# Substitutions in a nanobody designed against a Hypericibacter carrier domain-containing protein

The target was a carrier domain-containing protein from Hypericibacter.

Target sequence: MSAIETKVIEIIARESGLDRAKISANSTLKDLDIPSLDFVQIMFAIEEEYKIYLPTNDPRAETGSVASLVAEIERQLAAKSA

Starting nanobody, numbered sequentially along the chain: QVQLVESGGGLVQAGGSLRLSCAASGRTSSILRMGWFRQAPGKEREIVGAIGALTDRTYYADSVRGRVTISRDYAQNTVYLQMNSLKPEDTAVYYCAARERPGGRRIADAGSYDYWGQGTQVTVSS

Structure prediction before any mutation:
């Protein structure tokens, strides 16, 4: 489990109130039943943590996974290091 | 050091609209989030909404949802609060706030904001 994956799971648990043990890389935000307001708080927290911009074009509540979110964070961080 | 100055408050009739402005100056590149709070006499400060400093991601409190919009003018380093369908219960001093520190404090927690403006009075008459 990457450091980014660990931190993202921690942020999701903290902002949503879910048990951290129930969140894995394979989890989707839809399957976790995260309310729209908690999702907004999660996105704010991630963007503040890594100082990045996360696109919101995706129907995030329906198809996004923790793994796909981590991959997007990694992509954004790699682009900033250029 | 960040300075925040609110403007645009005033007296408005119920059902009316008002736009508040928050001009930021100083070390604004360190800001992570901007928020709008309000405080009616004898009550705690409560969040109205917030906007990310690096993105246009927004949050709105349930009490104002559908009636307010937060937007940003990057060139003027200014955040706006557009309020529509105003009610007498919206009467309060409105404060602009900025968060500089990363971390997991809730968006609505006033304690998570590091800089505050002096406030601008909004009065909604019936």
């Amino acid at each position: 489990m990457s450091a980014i994956e660990t931190k993202v799971i921690e942020i999701i648990a903290r902002e949503s109130g879910l048990d951290r043990a129930k969140i894995s890389a394979n989890s989707t935000l839809k399957d976790l039943d995260i309310p729209s307001l908690d999702f907004v708080q999660i996105m704010f927290a991630i963007e503040e943590e890594y100082k990045i911009y996360l696109p919101t074009n995706d129907p995030r509540a329906e198809t996004g996974s923790v793994a796909s979110l981590v991959a997007e964070i990694e992509r954004q961080l790699a682009a900033k290091s250029a | 050091q960040v300075q925040l100055v609110e403007s645009g408050g005033g007296l408005v009739q119920a059902g009316g609209s008002l736009r508040l402005s928050c001009a930021a100056s100083g070390r604004t590149s360190s800001i992570l989030r901007m928020g709008w709070f309000r405080q009616a006499p004898g009550k705690e400060r409560e969040i109205v909404g917030a906007i990310g400093a690096l993105t246009d991601r927004t949050y709105y409190a349930d009490s104002v949802r559908g009636r307010v919009t937060i937007s940003r003018d990057y060139a003027q380093n200014t955040v706006y609060l557009q309020m529509n369908s105003l009610k007498p219960e919206d009467t309060a001093v409105y404060y602009c706030a900025a968060r500089e520190r990363p971390g997991g404090r809730r968006i609505a927690d006033a304690g998570s904001y590091d800089y505050w403006g002096q406030g601008t009075q909004v009065t909604v008459s019936s």

All structures and binding effects described here were calculated rather than measured.

Trial 1. In the presence of Asp56→Phe, predicted binding appeared unaffected. This CDR2 substitution exchanged a negative charge for an aromatic ring, but neither the variant nor the starting nanobody could be placed reliably on the target. The starting design remained the parent sequence.

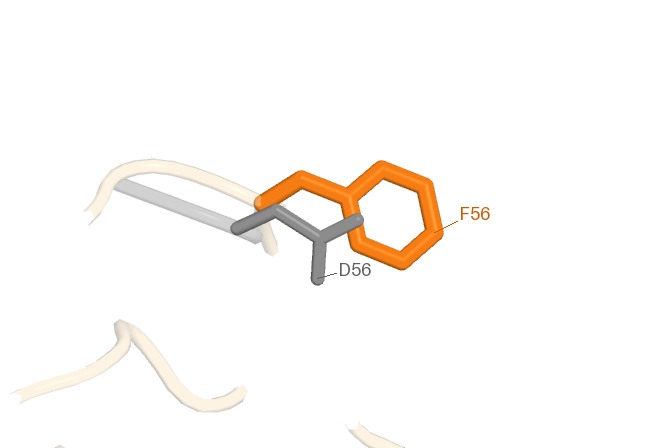
Asp56→Phe, with no target residue near enough to draw; close-ups show old side chains in gray, new ones in orange and target residues in blue. Dashes in these pictures mark polar contacts in a single prediction; the discussion ignores those that don't recur across predictions.

Trial 2. Arg57→Asn in CDR2, with Arg99→Glu and Arg105→Leu in CDR3, probably impaired predicted binding and was discarded. Removing three positive charges may have suited this acidic target poorly, although no dependable pose was available to show it.

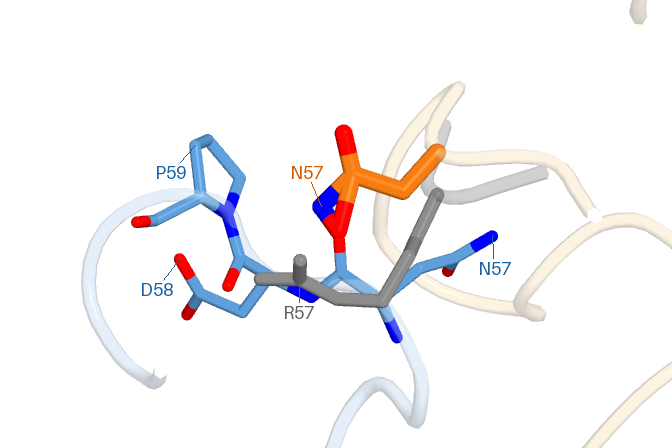
Arg57→Asn near target Asn57, Asp58 and Pro59, with the old binder laid onto the new pose.

Trial 3. The variant carrying Gly52→Ser and Leu54→Arg in CDR2 and Arg106→Tyr in CDR3 was predicted to associate less readily than the parent sequence. Its placement was also uncertain, so no contact explained the decline. It was set aside.

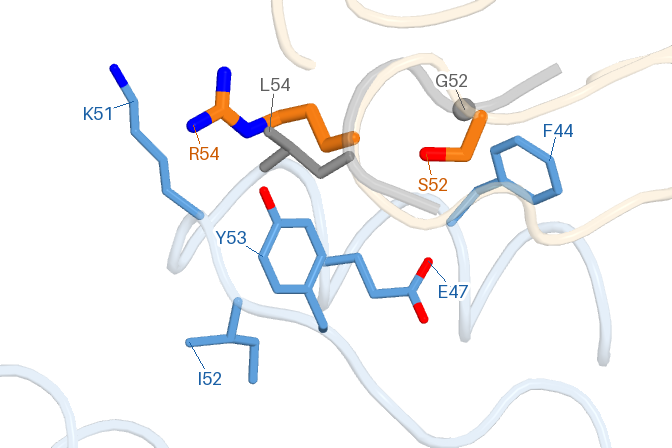
Leu54→Arg and Gly52→Ser with target Phe44, Glu47, Lys51, Ile52 and Tyr53.

Trial 4. When Ile51→Asp, Thr55→Gly and Thr58→Ile were modeled together in CDR2, the complex was destabilized. Residue 51 usually points into a nanobody's core, where a charge would be costly, but without a defined pose the cause remained open. None was retained.

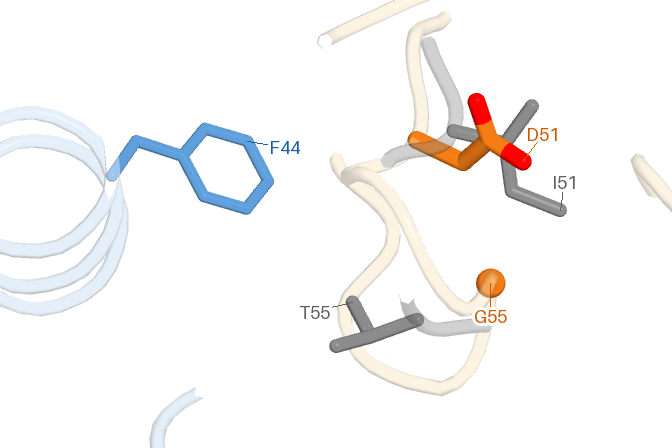
Thr55→Gly and Ile51→Asp with target Phe44, the old binder laid onto the new pose.

Trial 5. In the presence of Leu54→Phe and Arg99→Gln, predicted binding appeared enhanced. A defined pose emerged, in which binder Phe54 of CDR2 lay against target Lys51, whose long aliphatic stem can accommodate a ring. Gln99 in CDR3 made no persistent contact, though an indirect contribution could not be excluded. The variant became the parent sequence.

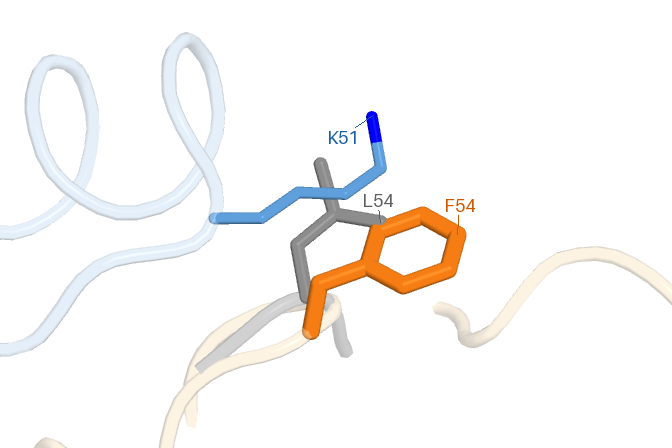
Leu54→Phe beside target Lys51, with the old binder laid onto the new pose.

Trial 6. Phe54→Ser probably weakened modeled binding and was rejected. The ring had rested on target Lys51, and with a small polar residue in its place the pose became uncertain. This suggested that nonpolar surface at binder position 54 helped seat CDR2.

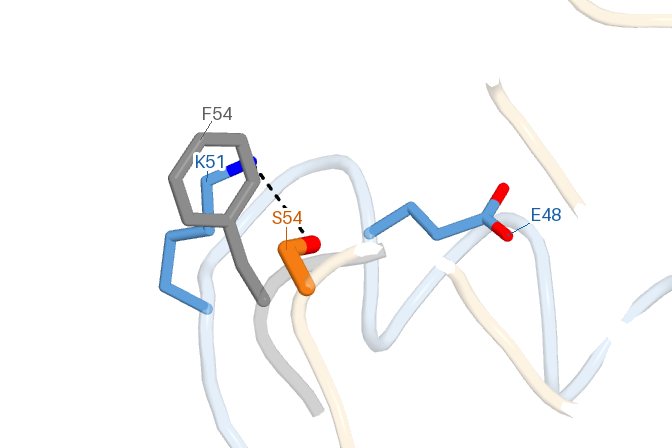
Phe54→Ser with target Glu48 and Lys51.

Trial 7. The Arg105→Thr variant was predicted to associate less readily and was not kept. Binder Arg105 had hydrogen-bonded to target Gln41 through its backbone, which threonine could also supply, so that contact did not explain why the pose was lost. The β-branched side chain may have altered the shape of CDR3.

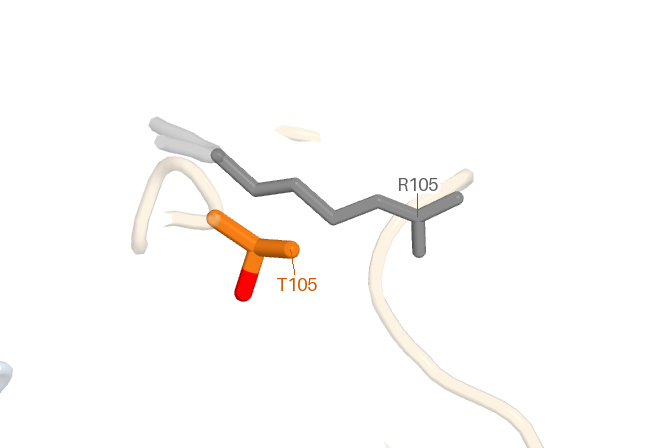
Arg105→Thr, with no target residue near enough to draw.

Trial 8. When Ala53→Lys and Arg57→Tyr were modeled, the stability of the complex was essentially unchanged. Binder Lys53 lost alanine's packing and backbone hydrogen bond with target Glu48. Tyr57 gave up arginine's salt bridge to target Glu47 but lay against target Phe39, Met43, Leu54, Pro55 and Thr56, hydrogen-bonding to the Pro55 backbone. Binder Phe54 also reached target Glu47 and Glu48, and binder Thr55 reached target Phe44. Gains and losses may have canceled, and the parent sequence stood.

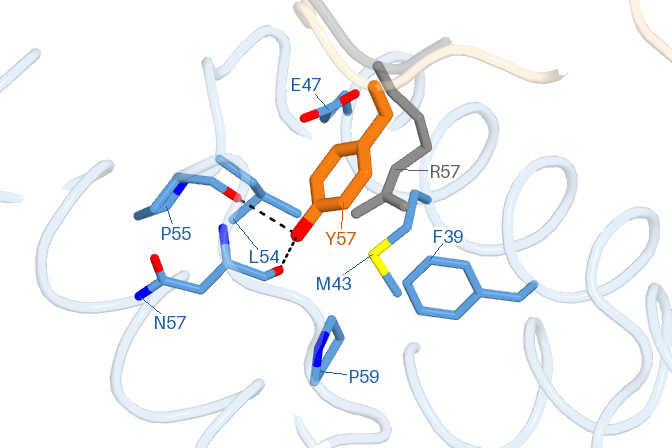
Arg57→Tyr among target Phe39, Met43, Glu47, Leu54 and Pro55, with the old binder laid onto the new pose.

Trial 9. In the presence of Arg33→Lys and Gly104→Tyr, predicted binding appeared greatly diminished. Binder Arg33 in CDR1 had lain against target Phe44 and formed a salt bridge with Glu48, while the backbone of binder Gly104 had hydrogen-bonded to target Glu15. The variant had no reliable pose and was discarded. Either the loss of the flat guanidinium group or added bulk in CDR3 could have been responsible.

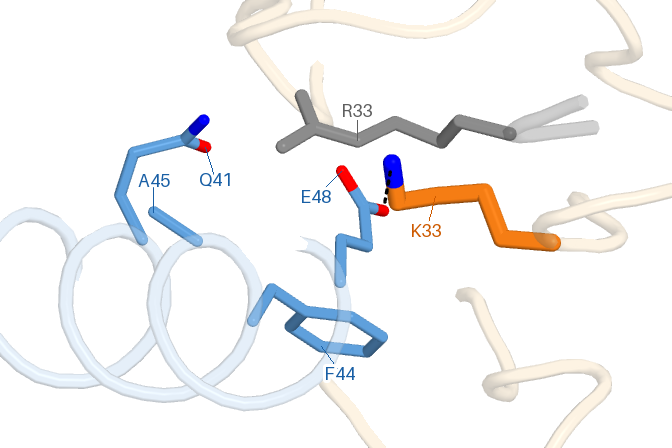
Arg33→Lys with target Gln41, Phe44, Ala45 and Glu48.

Trial 10. Thr55→Gly probably improved modeled binding by a large margin. Binder Thr55 had touched and hydrogen-bonded to target Glu47, whereas glycine only grazed target Tyr53. However, the neighboring binder Phe54 gained packing against target Glu47, Glu48 and Ile52. Removing the side chain apparently gave CDR2 the room or flexibility to settle that ring more closely. This substitution, previously tried only in combination, entered the parent sequence.

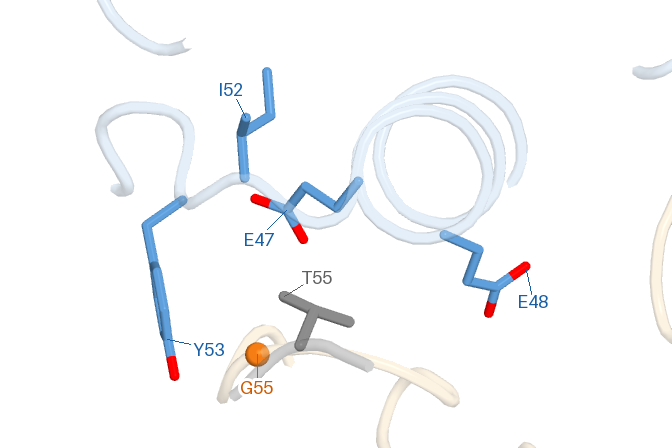
Thr55→Gly with target Glu47, Glu48, Ile52 and Tyr53.

Trial 11. The Asp56→Leu variant was predicted to associate less readily and was dropped. Binder Leu56 packed against target Tyr53, which aspartate had only brushed, so the contacts did not account for the decline.

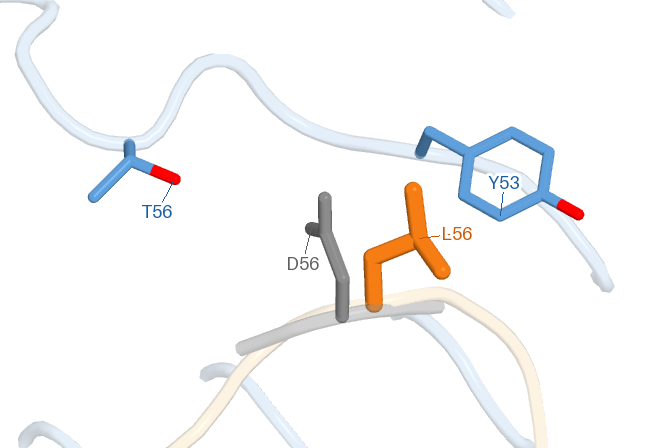
Asp56→Leu with target Tyr53 and Thr56.

Trial 12. When Tyr59→Arg was modeled, the complex was strongly destabilized. Binder Tyr59 in CDR2 had covered target Leu37 and Val40, and the variant could no longer be placed with confidence. A charged, flexible side chain was presumably a poor match for this hydrophobic patch. Tyrosine was retained.

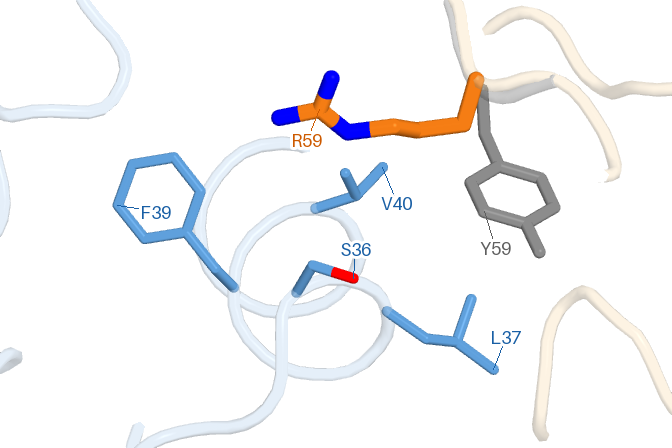
Tyr59→Arg with target Leu37, Phe39 and Val40, the variant laid onto the earlier design's pose.

Trial 13. In the presence of Gly52→Ala and Phe54→Tyr, predicted binding appeared sharply reduced. Binder Ala52 pressed against target Phe44, which glycine had scarcely reached. Tyr54 kept target Glu47, Glu48 and Lys51 but lost Ile52 and Tyr53, and binder Ile107 lost target Leu37. The added methyl or hydroxyl group may have shifted a close-fitting interface. Neither substitution was adopted.

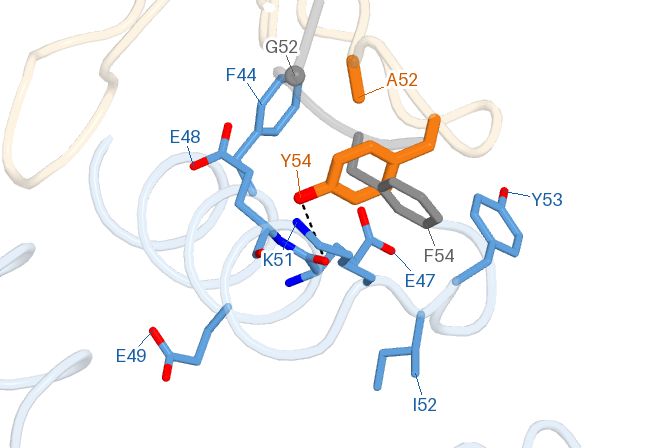
Phe54→Tyr and Gly52→Ala with target Phe44, Glu47, Glu48, Lys51, Ile52 and Tyr53.

Trial 14. Arg57→Lys with Ala108→Gly probably impaired modeled binding severely, and the pair was rejected. Binder Arg57 had packed against target Met43, Phe44 and Glu47, with a salt bridge to Glu47 and a hydrogen bond to the Pro55 backbone. Binder Ala108 had only skimmed target Leu37. No dependable pose remained. Lysine preserved the charge but not arginine's planar group, while glycine may have loosened CDR3.

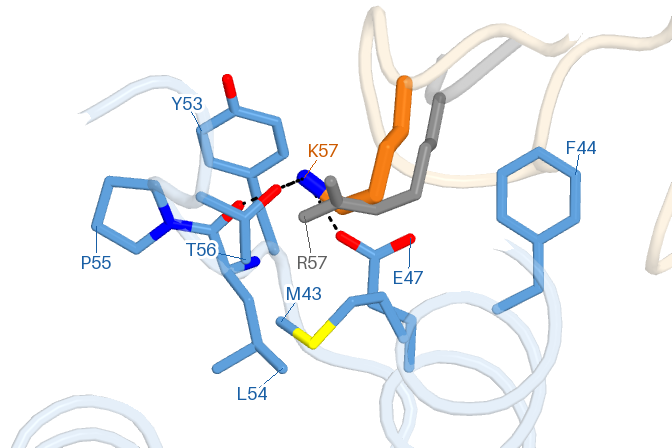
Arg57→Lys with target Met43, Phe44, Glu47, Leu54 and Pro55.

Trial 15. The variant carrying Phe54→Val and Ala108→Val was predicted to associate about as readily as the parent sequence. Binder Val54 retained target Glu47, Glu48, Lys51 and Tyr53 but lost Ile52, while binder Val108 and Arg106 both gained packing against target Leu37. A smaller hydrophobic residue at position 54 thus seemed tolerable, perhaps with compensation from CDR3. The parent sequence was unchanged.

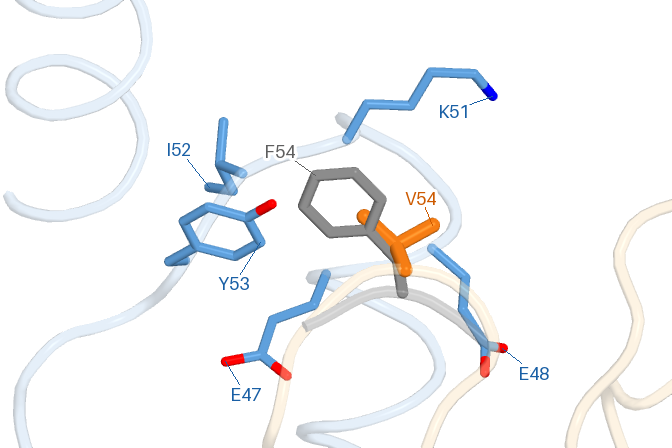
Phe54→Val with target Glu47, Glu48, Lys51, Ile52 and Tyr53.

Trial 16. When Gly103→Arg was modeled, the complex was markedly destabilized. Binder Gly103 in CDR3 had made only glancing contact with target Arg14 and Glu15, and the variant lacked a reliable pose. A long, positively charged side chain may have been repelled by Arg14. The substitution was discarded.

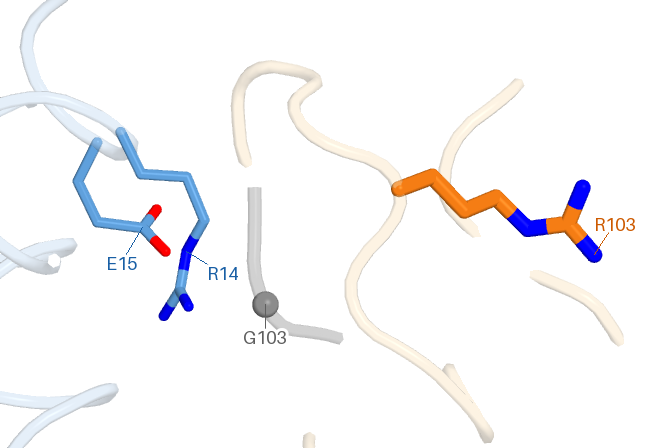
Gly103→Arg with target Arg14 and Glu15, the variant laid onto the earlier design's pose.

Trial 17. In the presence of Arg57→Leu and Thr58→Phe, predicted binding appeared greatly diminished, and the pose became uncertain. Leucine could supply neither arginine's salt bridge to target Glu47 nor its hydrogen bond to the target backbone. Phenylalanine added bulk where binder Thr58 had lightly touched target Val40 and Phe44. The two effects could not be separated, and both substitutions were dropped.

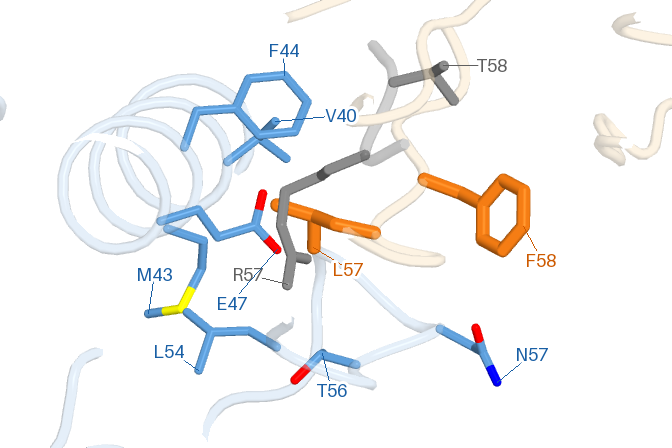
Arg57→Leu and Thr58→Phe with target Val40, Met43, Phe44, Glu47 and Leu54.

Trial 18. Gly55→Ser probably weakened modeled binding. Binder Ser55 hydrogen-bonded to target Glu47 and packed against Tyr53, but binder Phe54 lost its packing with both, and binder Arg57 lost its hydrogen bond to the target Pro55 backbone. Like threonine, serine seemed to make its own contacts at the expense of its neighbors. Glycine was retained.

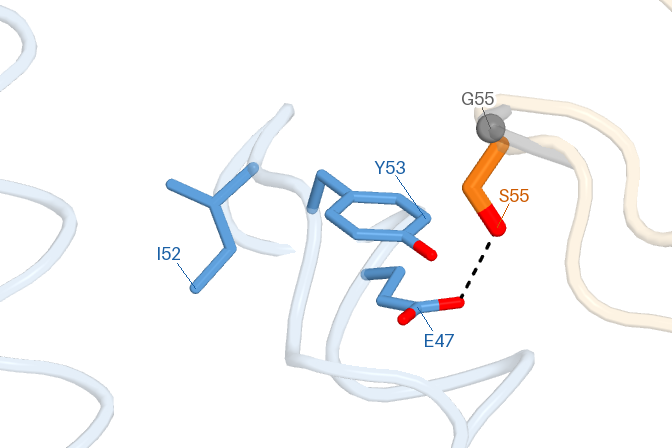
Gly55→Ser with target Glu47, Ile52 and Tyr53.

Trial 19. The variant carrying Ser29→Phe, Asp56→Phe and Gly103→Gln was predicted to associate more readily and replaced the parent sequence. Binder position 29 in CDR1 made no lasting contact before or after. Phe56 packed against target Tyr53 and Gln103 against target Arg14, turning two glancing contacts into fuller ones. A ring may have suited Tyr53 better than leucine had, and neutral glutamine would have avoided repulsion by Arg14. No substitution could be credited individually, and Asp56→Phe alone had made no evident difference in the starting nanobody.

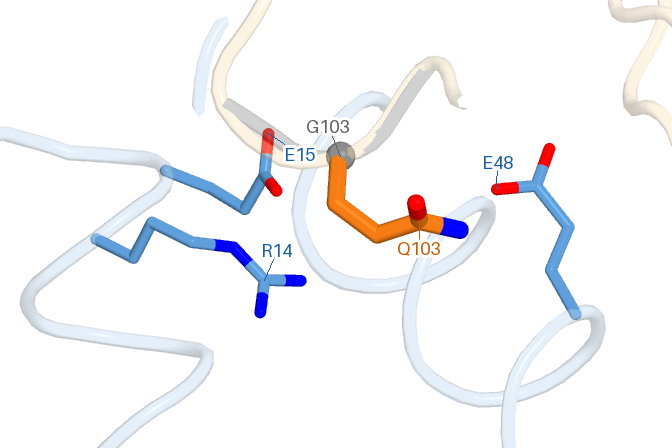
Gly103→Gln with target Arg14, Glu15 and Glu48.

This last variant was the best design overall, carrying Ser29→Phe, Leu54→Phe, Thr55→Gly, Asp56→Phe, Arg99→Gln and Gly103→Gln. It had a well-defined modeled interface and was predicted to bind far better than the starting nanobody.

Final sequence: QVQLVESGGGLVQAGGSLRLSCAASGRTFSILRMGWFRQAPGKEREIVGAIGAFGFRTYYADSVRGRVTISRDYAQNTVYLQMNSLKPEDTAVYYCAAQERPQGRRIADAGSYDYWGQGTQVTVSS

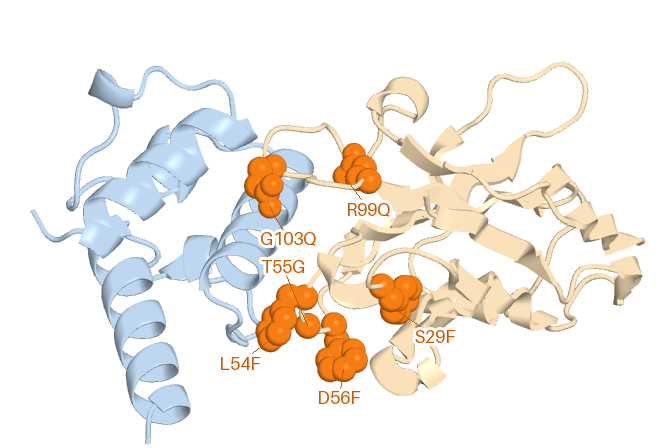
The final complex, with the target in pale blue, the binder in pale orange and side chains that differ from the start as orange spheres.

The predictions favored a binder that covered the target helix from Leu37 to Glu48 and the loop following it. In CDR2, they favored a hydrophobic residue at position 54, with phenylalanine spanning target Glu47, Glu48 and Lys51 to Tyr53, beside glycine at 55. Aromatic Tyr59 covered target Leu37 and Val40, and Phe56 met target Tyr53. Binder Arg33 and Arg57 combined packing on target Phe44 with salt bridges to Glu48 and Glu47, respectively, although a variant with tyrosine at 57 was tolerated. Binder Ala53 added a backbone hydrogen bond to target Glu48.

In CDR3, neutral Gln103 lay against target Arg14, and the backbones of Gly104, Arg105 and Ile107 hydrogen-bonded to target Glu15 or Gln41. Binder Arg106 paired with target Asp38, and hydrophobic Ile107 packed against target Leu37 and Phe44.

The predictions disfavored serine at binder position 54, serine or threonine at 55, leucine at 56, arginine at 59 or 103, and threonine at 105. Lysine at 33, lysine or leucine at 57, alanine at 52 and tyrosine at 54 also fared poorly, but were tested only in combinations. Overall, the models favored substitutions that preserved the packing of neighboring residues over those that simply added a contact.